A tyrosine on one strand of the target offers its backbone for hydrogen bonding, and a nanobody loop lies alongside it. The target is the HS6-type ribosomal protein (S12/L30/L7a) from Thermoanaerobacteraceae, and the site combines hydrophobic strand residues with a border of lysines and glutamates. Every structure and binding effect described here is computed, and none has been measured.

The target sequence: MRNDRFHSILGLAKKAGKLVSGSYSVEKYLKTRKVFLVVIAEDFSKRSSEKFIKLCEDKKVPYLVYSNKQDLGRAIGREIVGIIAITDEGFMKLLKEAAKGENYGGE

The starting nanobody: QLQLVESGGGLVQAGGSMRLSCAASGTIKRMLVGWHRQAPGKQRELVAKILLRNTDYDDSVKGRFTISRDNTKNTVYLQMNSLKVEDTAVYYCAAKDGFSIFEEYWGQGTQVTVSS

Structure prediction before any mutation:
């Protein structure tokens, strides 16, 4: 199976050192660093999703609820990842375009 | 520009039921969608919201109202049961996209009138 463009861009961002992952790191970065986009897995818990959506809105940081924990983890060389913060504007723009252009039924 | 159109409002007797629909001109699958209401002389208040499978309700409607969505029709519903006179209001659908956190899309509203 070919990786979709969104997950490939996440892998490139990871290799470039332009993302952090996991609840602790993402919360820390939202509070202390410039974050350009937060990606939240569709199967992230209700409680955690609501917490981070509120935090993103308070900090005026865009967010996307997309993909799932297993696929996000695999894209960045981890097993399971529920949340990712993008720390580079260029990668944020690429991810935004890839999410808009993806046909979700296009297997 | 996403457009939202509410329908299904009207006059209903207390104790009755009504279903509101919010039809979107494009996909709302990953958007936070909410039903709000505004009674005469009062501030607009959130009634129910849905994001993917997660729903939340104002305490005044919990157990009586149910929000749901049909992504194939780009439509969100509000099922209102056991209606009370105090539920009388204009009901608005709103959608927010996380990419554009400063952009909210609002419908024009639909009147719900609950008579005794």
């Amino acid at each position: 199976m070919r990786n979709d463009r969104f997950h490939s861009i996440l892998g490139l961002a990871k290799k470039a050192g332009k993302l952090v992952s996991g609840s602790y790191s993402v919360e820390k970065y939202l509070k202390t660093r410039k974050v350009f986009l937060v990606v939240i897995a569709e199967d992230f818990s209700k409680r955690s999703s609501e917490k981070f959506i509120k935090l993103c809105e308070d900090k005026k940081v865009p967010y996307l609820v997309y993909s799932n924990k297993q696929d996000l983890g695999r894209a960045i060389g981890r097993e399971i990842v529920g949340i990712i913060a993008i720390t580079d504007e260029g990668f944020m723009k690429l991810l935004k375009e890839a999410a808009k252009g993806e046909n979700y039924g296009g297997e | 520009q996403l457009q939202l159109v509410e329908s299904g409002g009207g006059l209903v007797q207390a104790g009755g039921s009504m279903r509101l629909s919010c039809a979107a001109s494009g996909t709302i699958k990953r958007m936070l969608v909410g039903w709000h209401r505004q009674a005469p002389g009062k501030q607009r208040e959130l009634v129910a919201k849905i994001l993917l499978r997660n729903t939340d309700y104002d305490d005044s409607v919990k157990g009586r109202f149910t929000i749901s969505r049909d992504n194939t029709k780009n439509t969100v519903y509000l099922q209102m049961n056991s209606l009370k006179v105090e539920d009388t209001a204009v009901y608005y659908c709103a959608a927010k996209d996380g990419f554009s956190i400063f952009e909210e899309y609002w419908g024009q509203g639909t009147q719900v009138t609950v008579s005794s």

Numbering runs sequentially along each chain, with no antibody scheme. The tyrosine is the target's Tyr63, which pairs with Gly98 and Phe99 in CDR3, the binder's third binding loop. CDR2 rests against the target's Lys46, Ile53 and Val65, while CDR1 reaches its Glu42. Each candidate is made from the running best and compared with it.

The first candidate carries S100E in CDR3, where the binder's Ser100 has no lasting contact with the target. Predicted affinity rises, and this becomes the running best. Glu100 forms a salt bridge with the target's Lys96, so the gain probably comes from giving an idle position a charge that complements its neighbour.

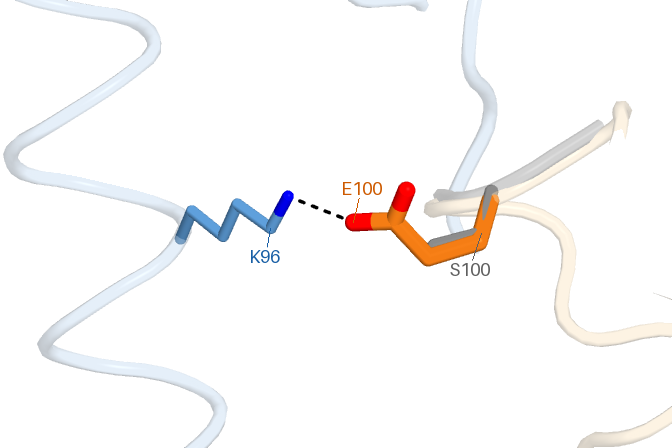
S100E beside the target's Lys96, with the old side chain in gray, the new one in orange and target residues in blue. Here and below, any dashes link polar atoms that lie close in one sampled model; a bond that most other predictions lack is treated as absent in the text.

Next comes L52V/F99L. In CDR2, Leu52 touches the target's Glu42 and Val65. In CDR3, Phe99 pairs with Tyr63 and lies against the target's Leu37, Leu64, Lys96, Ala99 and Tyr104. Computed binding goes up, and both changes are carried forward.

Val52 keeps the same partners. Leu99 touches fewer residues, but holds on to the target's Tyr63, Leu64 and Lys96 and adds a backbone hydrogen bond to that lysine. The binder's Arg30 also trades contact with the target's Tyr104 for a salt bridge to Glu102. Smaller side chains may let the loops settle better, though neither change can be credited alone.

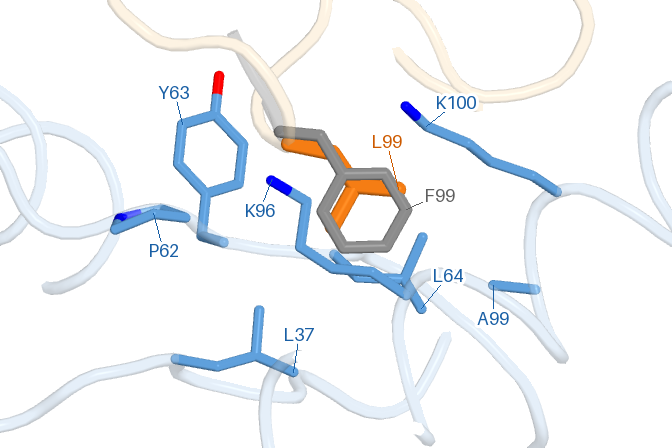
F99L among the target's Leu37, Tyr63, Leu64, Lys96 and Ala99.

K29R/L51I alters Lys29 in CDR1, which forms a salt bridge with the target's Glu102, and Leu51 in CDR2, which rests on the target's Ile53 and Val65. Predicted affinity holds about level, so the running best stays. Arg29 pairs with the target's Glu107 instead, while Ile51 keeps both hydrophobic partners and adds Tyr63. These look like exchanges of similar value.

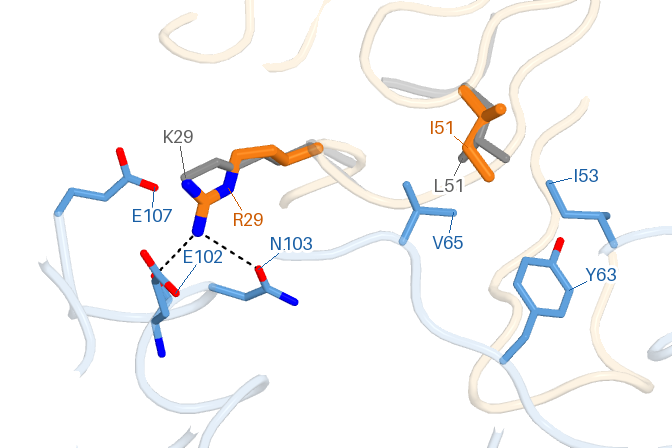
L51I and K29R with the target's Ile53, Tyr63, Val65, Glu102 and Glu107.

R30D reverses a charge in CDR1. Arg30 sits near the target's Arg2, forms salt bridges with Glu42 and Glu102, hydrogen-bonds to Asn103 and the Val65 backbone, and leans on Tyr66. The predicted effect is negative. Asp30 loses that network and places its charge near the target's Glu42, which probably adds repulsion to the cost of the missing bonds.

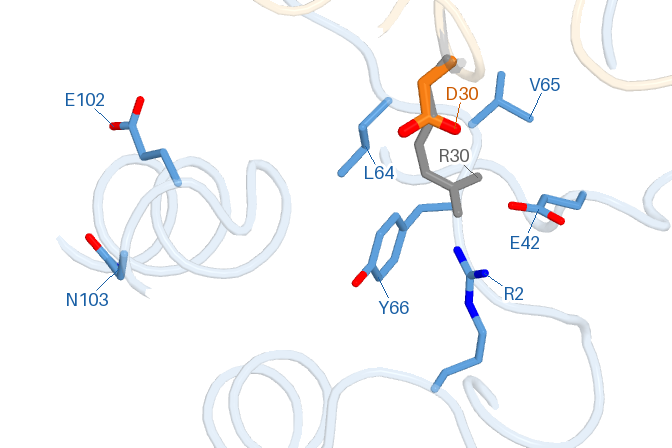
R30D surrounded by the target's Arg2, Glu42, Val65, Tyr66, Glu102 and Asn103.

In T27Y/G98S, the CDR1 residue being replaced touches the target's Asn103, and the CDR3 glycine bonds backbone to backbone with Tyr63. Predicted affinity falls sharply. Tyr27 still touches Asn103. Ser98 makes additional contacts with Tyr63, but the binder's Leu99 loses its own backbone bond there, and Asn54 leaves the target's Lys46. A side chain at position 98 may disturb the pairing, although this candidate cannot separate the two changes.

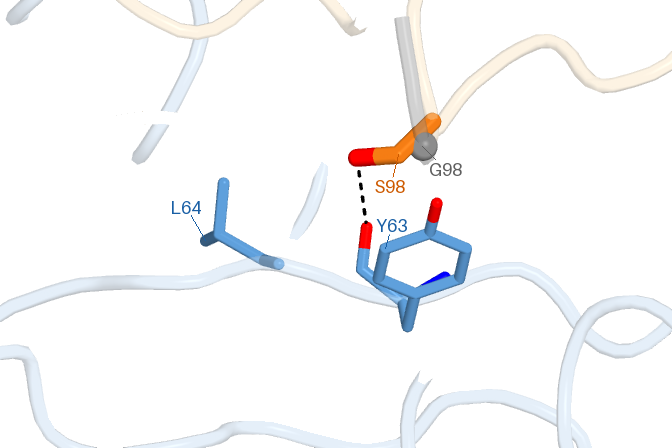
G98S next to the target's Tyr63 and Leu64.

K29R is then tried alone, replacing the lysine that pairs with the target's Glu102. Computed binding is essentially unchanged. Arg29 finds no stable partner, and the binder's Arg30 also loses its bridge to Glu102, suggesting that salt bridges to this glutamate contribute little.

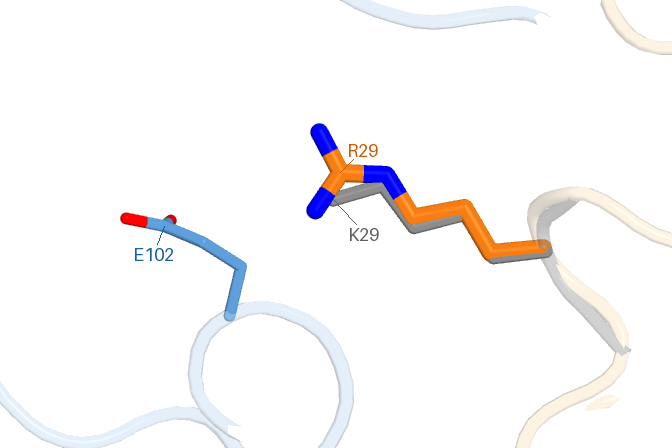
K29R near the target's Glu102.

G98L puts a branched hydrophobic side chain on the glycine whose backbone pairs with the target's Tyr63. Computed binding goes down steeply. Leu98 presses against the tyrosine, but both it and Leu99 lack the backbone bonds to it. In CDR2, Asn54 and Thr55 lose hold of the target's Lys46. The added bulk seems to shift the binder well beyond the changed position.

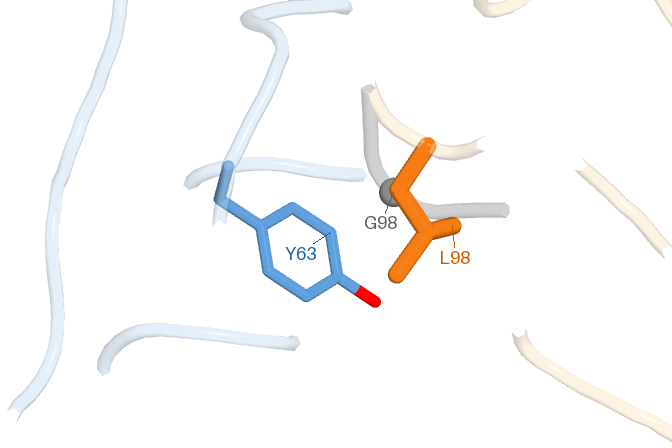
G98L beside the target's Tyr63.

R30E/N54H changes the CDR1 arginine that bridges the target's Glu42 and Glu102, along with the CDR2 asparagine that touches its Lys46. The predicted effect is strongly negative. His54 keeps that contact and gains a hydrogen bond to the backbone of the target's Phe44. Glu30, however, loses the arginine's network and sits near Glu42, while Leu99 trades its hydrogen bond to the target's Lys96 for contact with Lys100. Given R30D, charge reversal is the likely main cause, though His54 may contribute.

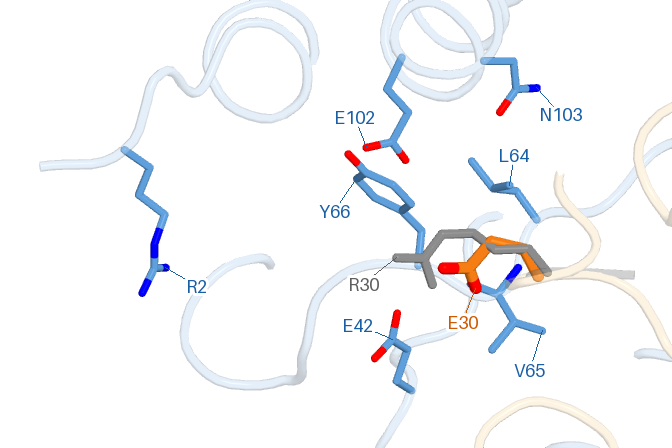
R30E with the target's Arg2, Glu42, Val65, Tyr66, Glu102 and Asn103.

With G98K, a long, flexible, positive side chain replaces the glycine paired with the target's Tyr63. Predicted affinity falls a long way. Lys98 keeps the backbone bond and lies against the tyrosine, and the binder's Lys49 gains a salt bridge to the target's Glu57. Yet Arg30 loses its bonds to the target's Val65 and Glu102, and Thr55 loses its bond to Lys46. Making room for lysine apparently costs contacts in both other loops.

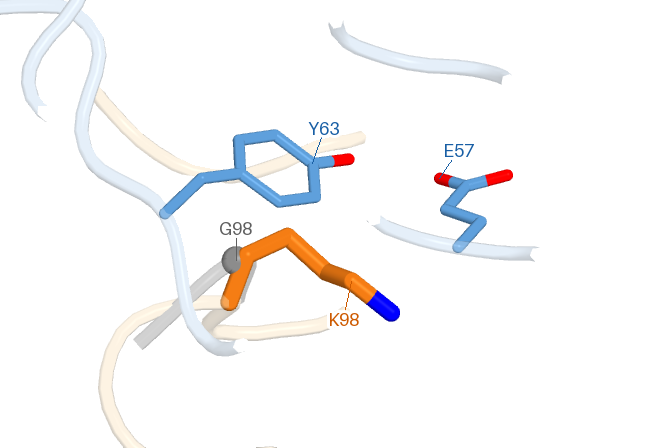
G98K with the target's Glu57 and Tyr63.

T55E/G98M changes two binder residues that bond through their backbones, Thr55 to the target's Lys46 and Gly98 to its Tyr63. The result is a large drop in computed binding. Both new residues keep those bonds, and Met98 also rests on the tyrosine. But Leu99 loses its pairing with Tyr63, while Asn54 and Ile101 part from the target's Lys46 and Val61, respectively. Crowding at position 98 would fit the earlier candidates, although the share due to Glu55 is unknown.

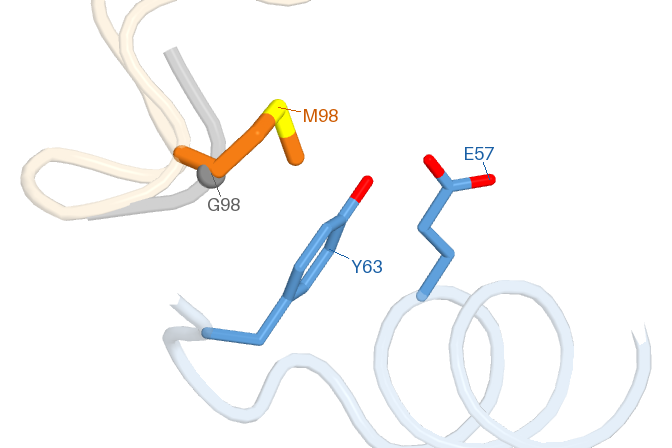
G98M with the target's Glu57 and Tyr63.

L99T puts a smaller, polar residue in CDR3, where Leu99 touches the target's Leu64 and Lys96 and makes backbone bonds to Tyr63 and Lys96. The predicted effect is neutral. Thr99 reproduces all these contacts, which suggests that backbone placement matters more here than a large hydrophobic side chain.

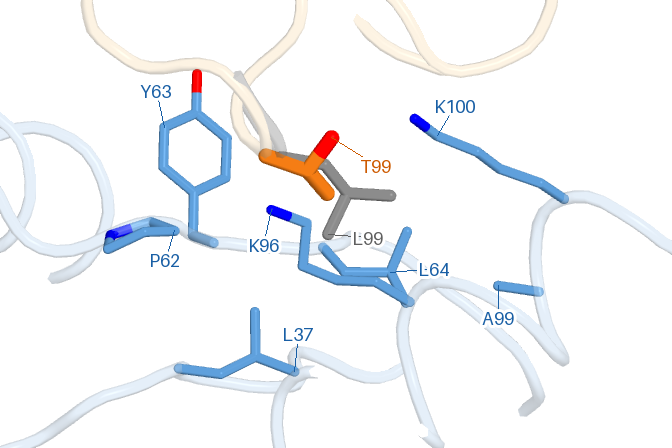
L99T among the target's Leu37, Tyr63, Leu64, Lys96 and Lys100.

N54M swaps the CDR2 asparagine lying against the target's Lys46 for methionine. Predicted affinity stays about where it was. Met54 touches the target's Ser49 and Val65 instead, plausibly exchanging one modest contribution for another.

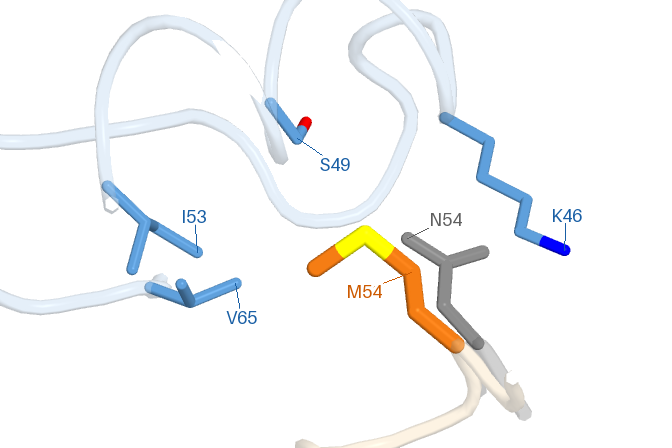
N54M near the target's Lys46, Ser49, Ile53 and Val65.

F102Q removes the CDR3 aromatic ring that rests on the target's Lys60. Computed binding hardly moves. Gln102 only grazes the lysine, and the binder's Arg30 shifts from the target's Glu102 to Tyr104. Either the ring contributes little or the rearrangement makes up for it.

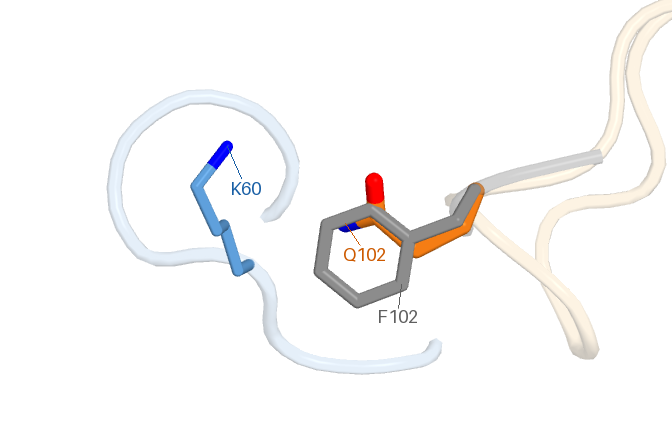
F102Q beside the target's Lys60.

G98S now appears alone, adding a small side chain to the glycine paired with the target's Tyr63. Predicted affinity falls. Ser98 keeps the backbone bond and adds both a hydrogen bond and side-chain contact with Tyr63. However, Leu99 again loses its pairing, Asn54 leaves the target's Lys46, and Arg30 loses its bridge to Glu102. Even serine appears too large, or unable to adopt the backbone shape that glycine allows. The larger predicted loss with T27Y/G98S hints that Tyr27 carries a further cost in that pair.

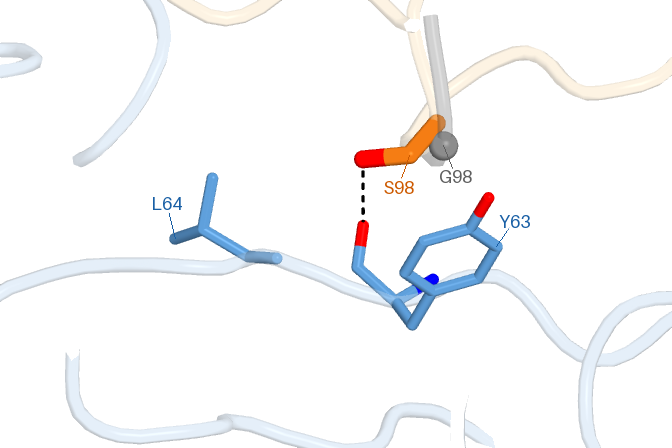
G98S as a single change, with the target's Tyr63 and Leu64.

L51Y/E100I enlarges the CDR2 leucine on the target's Ile53 and Val65, and replaces the CDR3 glutamate that now bridges the target's Lys96 and Lys100. Computed binding goes down by a wide margin. Tyr51 keeps the leucine's partners and adds Tyr63, while Ile100 makes no consistent contact. The lost salt bridges are a likely cause, given the predicted gain from S100E, but a poor fit of the tyrosine cannot be excluded.

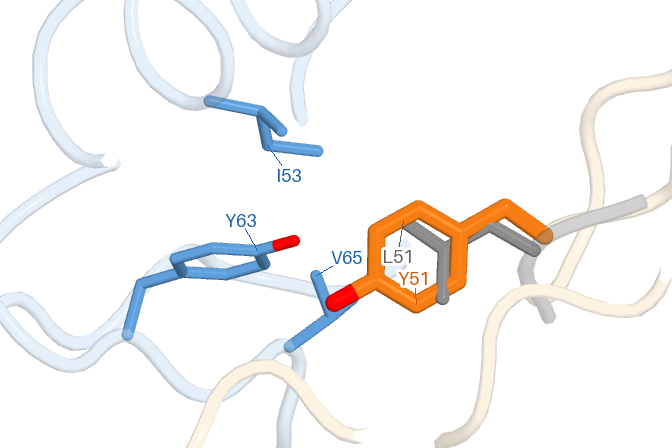
L51Y against the target's Ile53, Tyr63 and Val65.

T55Y places an aromatic ring in CDR2, where Thr55 bonds through its backbone to the target's Lys46. There is no appreciable change in predicted affinity. Tyr55 keeps that bond and adds no contact, probably because its side chain points away from the target.

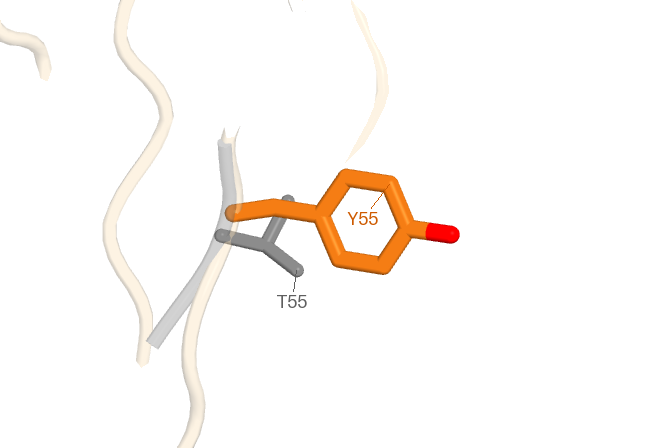
T55Y, with no target residue close enough to be drawn.

The best design overall is the second candidate, carrying L52V/F99L/S100E. Its predicted binding is far better than that of the starting nanobody, and its interface is modelled with moderate confidence.

Its sequence: QLQLVESGGGLVQAGGSMRLSCAASGTIKRMLVGWHRQAPGKQRELVAKILVRNTDYDDSVKGRFTISRDNTKNTVYLQMNSLKVEDTAVYYCAAKDGLEIFEEYWGQGTQVTVSS

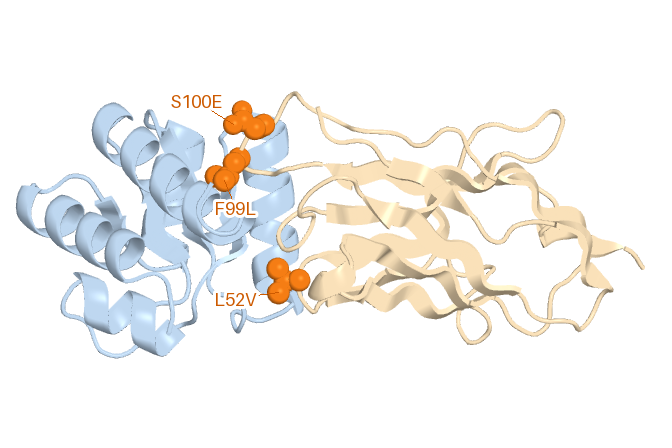
The whole final complex, with the target in pale blue, the binder in pale orange and the side chains that differ from the start as orange spheres.

Against this target, the predictions favor a CDR3 that pairs its backbone with the target's Tyr63 through binder positions 98 and 99. Position 98 should stay glycine, since every candidate with a side chain there has lower predicted affinity, even when it gains local contacts. Position 99 does about equally well with leucine or threonine.

They also favor complementary charges around that pairing: the binder's Arg30 facing the target's Glu42 and Val65 backbone, and its Glu100 facing the target's Lys96 and Lys100. Acidic residues at position 30 are best avoided, as is the combination of Tyr51 and Ile100. In CDR2, modest aliphatic side chains, leucine or isoleucine at 51 and valine at 52, suit the patch around the target's Ile53 and Val65. Binder positions 29, 54, 55 and 102 accept the single changes tried with little predicted gain or loss, so they look like the places with most room for variation.